Interviewer: What is the target?

Designer: A carboxymuconolactone decarboxylase-like domain-containing protein from Pseudomonadota, facing an 86-residue minibinder. All structures and outcomes here come from computation, not measurement.

Interviewer: Here is the target sequence: MSFESDEKRLKKGTEILKKLNFLHKAEGSFSTDFRSHTIETLFGTVWTRPGLEIQERSMITLAGLIALNRENELRLHFRGARNLGLSKEKIEEIIFHLAHYAGWPNAVTSGKVLEEVWKEMDDEENSEG

And the starting binder: KKKYKFSKNPKKRKQRISLLSSIINFYYPDEGNMSEDELEDFAAYLEENGIDVDDHGDLDPDDDDDDDEYIDFAMKVRRLFKKYKQ

Modelled complex:
Amino acid sequence: MSFESDEKRLKKGTEILKKLNFLHKAEGSFSTDFRSHTIETLFGTVWTRPGLEIQERSMITLAGLIALNRENELRLHFRGARNLGLSKEKIEEIIFHLAHYAGWPNAVTSGKVLEEVWKEMDDEENSEG
Amino acid sequence: KKKYKFSKNPKKRKQRISLLSSIINFYYPDEGNMSEDELEDFAAYLEENGIDVDDHGDLDPDDDDDDDEYIDFAMKVRRLFKKYKQ
Repeated sequence: MSFESDEKRLKKGTEILKKLNFLHKAEGSFSTDFRSHTIETLFGTVWTRPGLEIQERSMITLAGLIALNRENELRLHFRGARNLGLSKEKIEEIIFHLAHYAGWPNAVTSGKVLEEVWKEMDDEENSEG
Repeated sequence: KKKYKFSKNPKKRKQRISLLSSIINFYYPDEGNMSEDELEDFAAYLEENGIDVDDHGDLDPDDDDDDDEYIDFAMKVRRLFKKYKQ
């Protein structure tokens, strides 16, 4: 059975995904129902809650992905964090902090992914498309 | 009925196809890999339903200045694509 769509939540979720620069990235979506549910709920109702700013939600997301060693999702969300205005320095502090709570190998891996993503985005900005 | 209301310019065709493909892949991952001809057929359907696709061909999902216009267009495309596939 498919979920019934909520147009308001879908629009709000799409707005969040655009701020993260994820509109042309379909990673992790294997069906329309899962995609719609993800947009409507996670991005439309969780990321939009007023209790944390969007940048704070991005930082919490990064922390979870670093701790779980989720490289593919880290690449996506490091880009999202930069698009939300988080500095590389702040992200490096998050990684440094989590080495002590989530493990040094996770921190090393996350740092390598961060360097790769930042270089890719720098190259994209210099070419301007 | 007519597929040729929109521009036949190859650059406009590519912009139209790229824009529609991006929106469809975003909302309807099951419908990915539509051919260029299939996307042109859908563009004709959009034109029949009052949506001028070429008028939006330069919208950029990555451009912050286009946020409201892109999202409004994408939501219209999403709704009409659902109807089109019924």

Where is the site?

Designer: It spans the target's helical residues from E7 to K19, a loop including L23 and H24, and another helical stretch carrying T32, R35 and I39. Each variant is compared with its parent, the best design so far.

Interviewer: Is binding lost with D62E, D63V and Y70L?

Designer: No, it's predicted to be preserved, and the parent stays. Positions 62 and 63 let go of the target, and the smaller L70 keeps the target's K18 but loses L23. Those contacts seem dispensable here.

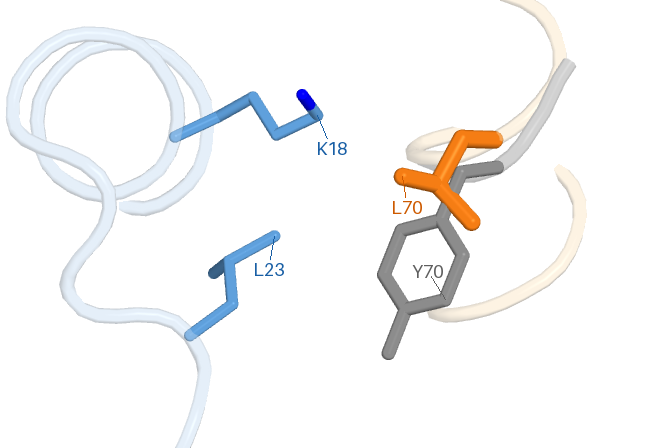
Y70L near the target's K18 and L23, with the old side chain gray, the new one orange and target residues blue. Each close-up shows one of several predicted models, with close polar atoms joined by dashes; some don't hold up in repeat predictions, and the text doesn't count them.

Interviewer: How does binding shift, if at all, with D67Y, I71D and D72Y?

Designer: Downward in the prediction, so we keep the parent. The salt bridges from 67 and 72 to the target's K18 and K11 disappear. New ones form from D64 and D71, but probably cannot replace I71's nonpolar packing along the target helix.

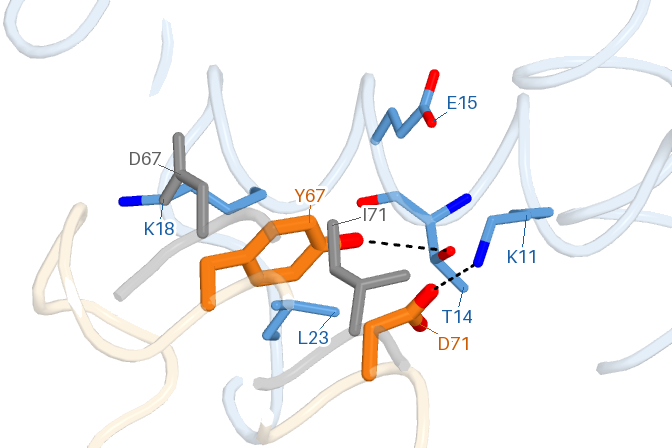
I71D and D67Y with the target's K11, T14, E15, K18 and L23.

Interviewer: Do S22T, D63N and I71V favour binding or disfavour it?

Designer: They're predicted to favour it, and this becomes the parent. T22's extra methyl may help it rest against the target's H24, which serine only grazed. N63 keeps the backbone hydrogen bond to the target's K18, while V71 loses K18 but still covers K11, T14 and E15.

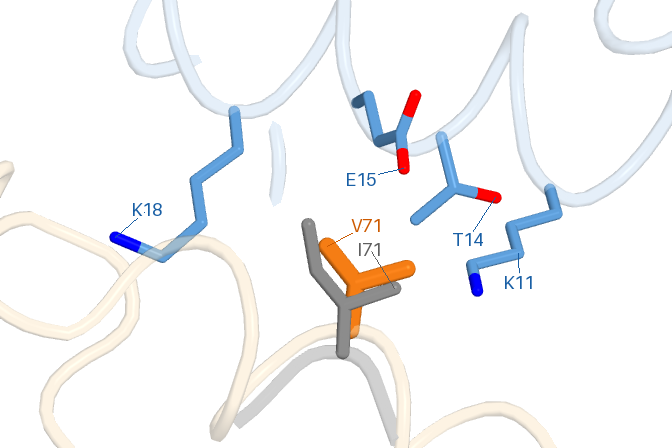
I71V with the target's K11, T14, E15 and K18.

Interviewer: Does binding suffer with F26Y, D30G, V71I and M75F?

Designer: Yes, predicted binding falls sharply, so none is kept. F26 lies against the target's L17, L23 and I39, a greasy patch that may suit tyrosine's hydroxyl poorly. G30 also gives up a hydrogen bond to the target's T32.

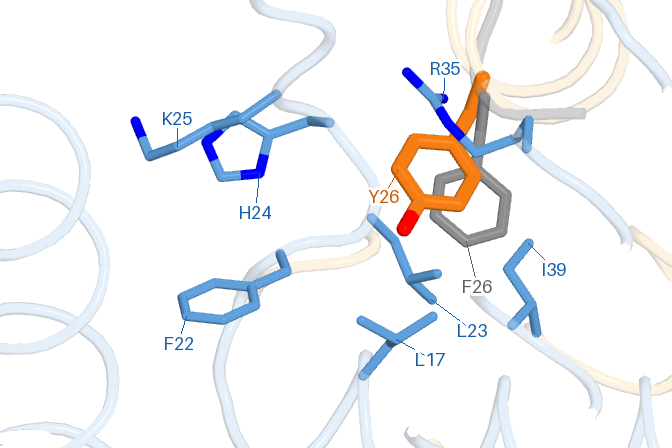
F26Y with the target's L17, L23, K25, R35 and I39.

Interviewer: What shift comes with H56Y, N63D, V71I and R78Y?

Designer: Essentially none is predicted, and the parent stands. Position 56 stays off the interface, and I71 regains the target's K18. Y78 keeps the target's L10 but gives up arginine's salt bridge to E7, which therefore looks optional.

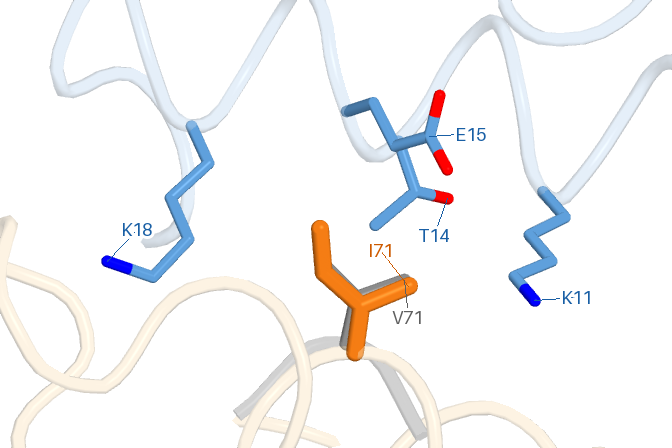
V71I with the target's K11, T14, E15 and K18.

Interviewer: Do N25S, D30E, D62R and R78Y help or hurt?

Designer: They help, by prediction, and all four carry forward. The long, positive R62 lies against the target's N21 and H24 and pairs with E128. E30 hydrogen-bonds to the target's T32, and Y78 to S5. The credit can't be divided.

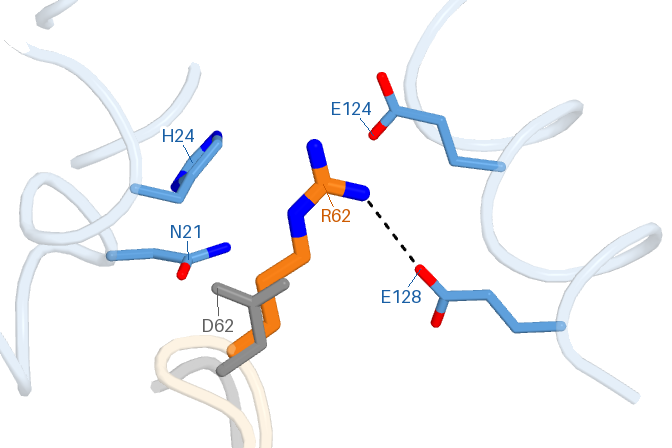
D62R with the target's N21, H24, E124 and E128.

Interviewer: Is binding lost with P29D, R62S and Y78T?

Designer: Yes, the predicted loss is large, and the parent remains. No reliable bound arrangement emerges, so explanations are tentative. Proline's contact with the target's S31, T32 and R35 is at stake, and both other side chains get much shorter.

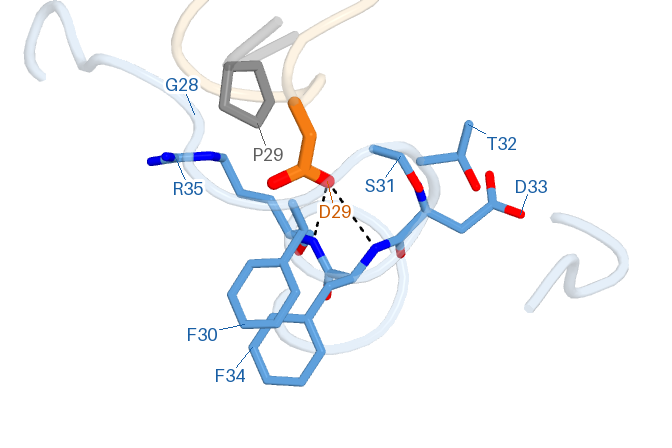
P29D with the target's F30, S31, T32 and R35.

Interviewer: Which way does binding move with F26I, P29Y and P61L?

Designer: Far downward in the model, so they're dropped. I26 keeps the target's L23 but misses L17 and I39, suggesting it lacks the ring's reach. Y29 shifts toward the target's A26 and E27, and neighbouring E30 loses its hold on S31 and T32.

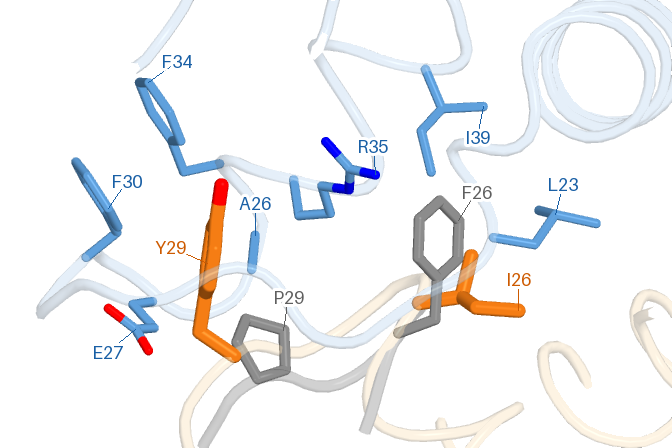
P29Y and F26I with the target's L23, A26, E27, F30, R35 and I39.

Interviewer: Do F26Y, D64E, V71M and Y78Q favour binding?

Designer: They're predicted to disfavour it strongly, and we discard them. The binder has no dependable placement to read contacts from. Tyrosine at 26 again accompanies a steep fall, though never on its own.

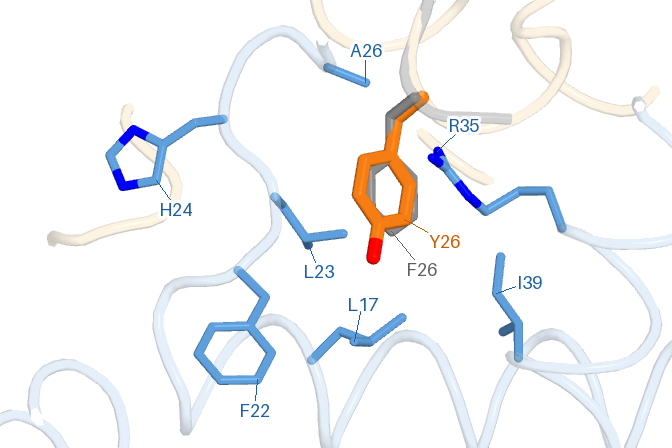
F26Y with the target's L17, L23, R35 and I39.

Interviewer: Does binding decline with E30W, N63G, Y78F and R79F?

Designer: Yes, it's expected to, leaving the parent in place. F79 touches more of the target but cannot form arginine's salt bridge with E7. W30 trades the hydrogen bond to the target's T32 for others, and F78 loses the one to S5. Extra aromatic surface apparently doesn't compensate.

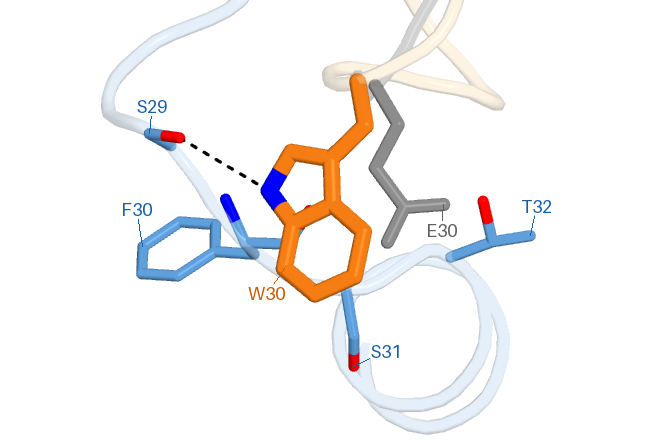
E30W with the target's S29, F30, S31 and T32.

Interviewer: How does binding respond to Y70E, M75A and R79F?

Designer: It drops steeply in the prediction, so the parent holds. E70 loses the ring's packing on the target's K18 and L23, A75 falls short of L10, and F79 again forfeits the E7 salt bridge. Thinner nonpolar coverage is a plausible cause.

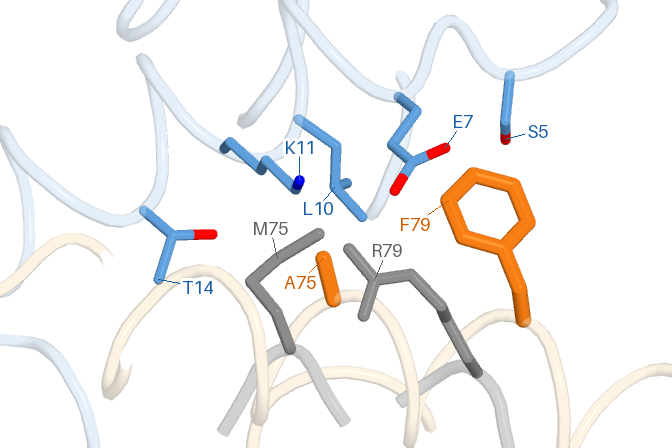
R79F and M75A with the target's S5, E7, L10, K11 and T14.

Interviewer: Are R62L, D67I and M75F favourable or unfavourable?

Designer: Strongly unfavourable, as computed, and none is retained. L62 and I67 still touch the target, but being uncharged they lose the salt bridges to its E128 and K18. That may outweigh F75's added contact with the target's E7.

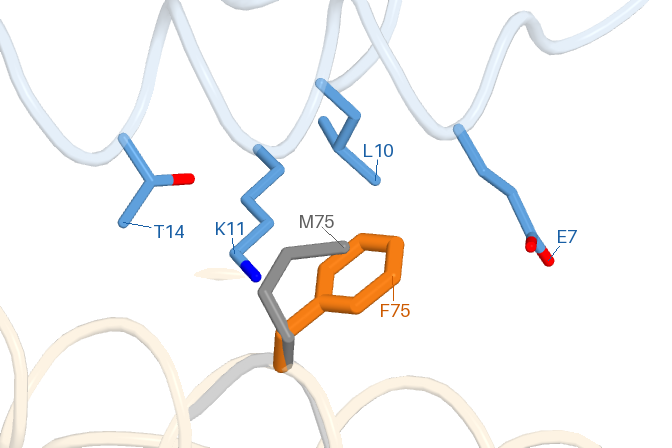
M75F with the target's E7, L10, K11 and T14.

Interviewer: Is binding lost with F26I, D60R and R62M?

Designer: Yes, predicted binding declines, and the parent continues. Isoleucine again misses the target's L17 and I39, and this time the backbone hydrogen bond to R35 goes too. M62 holds only the target's N21, while R60 makes no lasting contact.

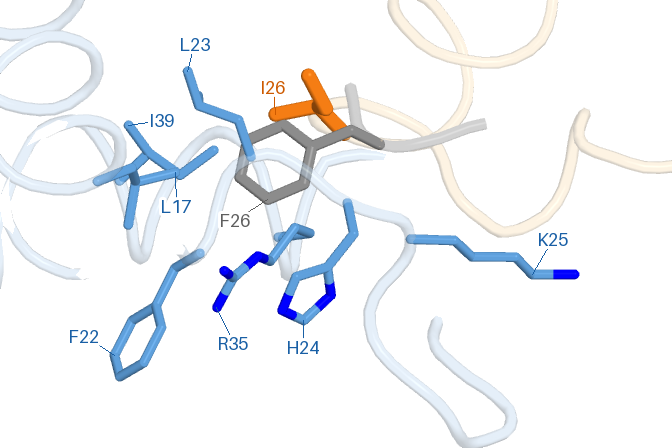
F26I with the target's L17, L23, H24, R35 and I39.

Interviewer: How does binding shift with R62E, D67A and Y78G?

Designer: Sharply downward, the model says, so we stay with the parent. Both salt bridges, to the target's E128 and K18, vanish. Glycine has no side chain to cover the target's L10, which probably adds to the cost.

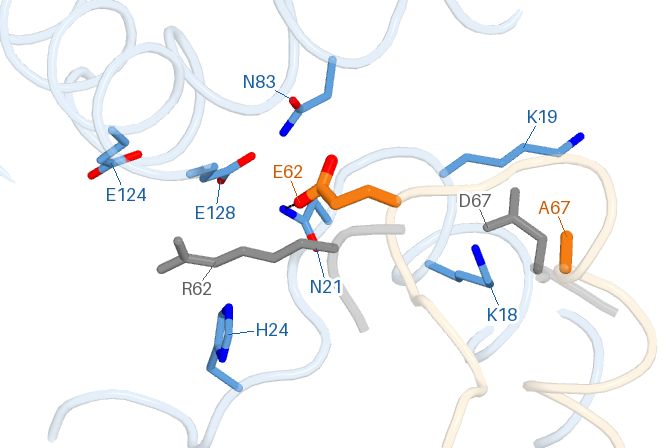
R62E and D67A with the target's K18, N21, H24 and E128.

Interviewer: Do R62D, D64E and M75F favour binding or disfavour it?

Designer: They're predicted to disfavour it and aren't kept. D62 hydrogen-bonds to the target's N21 and H24 but loses E128. F75 again adds the target's E7, yet Y78 loses its bond to S5. Perhaps the rigid ring fits less well than flexible methionine.

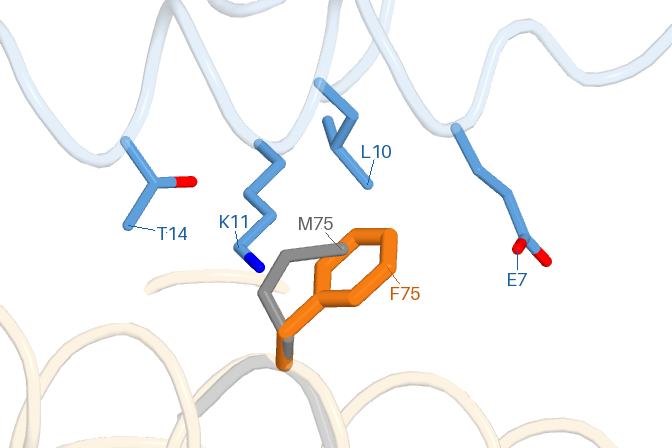
M75F with the target's E7, L10, K11 and T14.

Interviewer: Is binding lost with Y27F, D60S and D64P?

Designer: No, it's predicted to improve, making this the new parent. F27 keeps the target's L10 but loses I39 and the hydrogen bond to T14, while neighbouring F26 gains T14 and H24. Positions 60 and 64 have little contact, though proline might stiffen the loop. The contacts don't settle the cause.

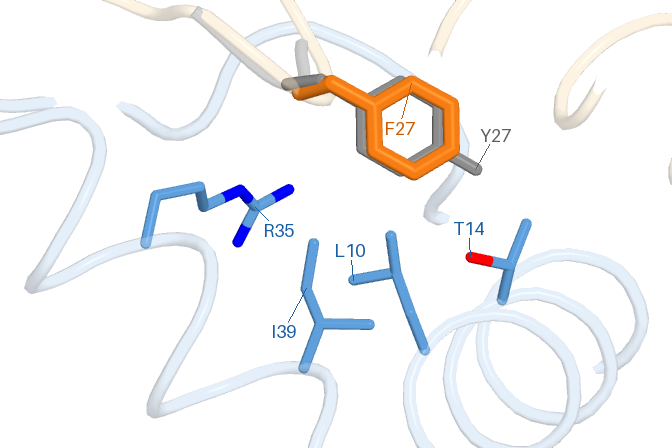
Y27F with the target's L10, T14, R35 and I39.

Interviewer: Which design comes out best overall?

Designer: That one, predicted to bind far better than the start, with a confidently modelled interface. It carries S22T, N25S, Y27F, D30E, D60S, D62R, D63N, D64P, I71V and R78Y.

Its sequence is: KKKYKFSKNPKKRKQRISLLSTIISFFYPEEGNMSEDELEDFAAYLEENGIDVDDHGDLSPRNPDDDDEYVDFAMKVYRLFKKYKQ

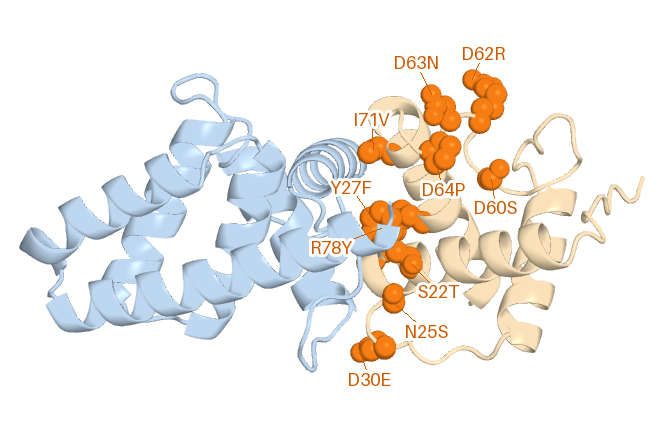
The final complex, with the target pale blue, the binder pale orange and side chains that differ from the start as orange spheres.

Interviewer: So what does this target want from a binder?

Designer: The predictions favour a nonpolar centre with charged partners around it. Binder F26 covers the target's L17, L23 and I39, while P29 and E30 meet the region around T32. On the binder's third helix, Y70 lies against the target's K18 and L23, valine or isoleucine suits 71, and M75 and Y78 join F27 around the target's L10. Acidic D67 and D72 pair with the target's K18 and K11, and basic R79 with E7. Arginine also looks preferable at 62, although it has no steady contact in the final model.

They argue against replacing F26 or P29, putting alanine or phenylalanine at 75, shrinking 78, or removing the charges at 67 and 79. Because mutations come in groups, these are patterns rather than isolated effects.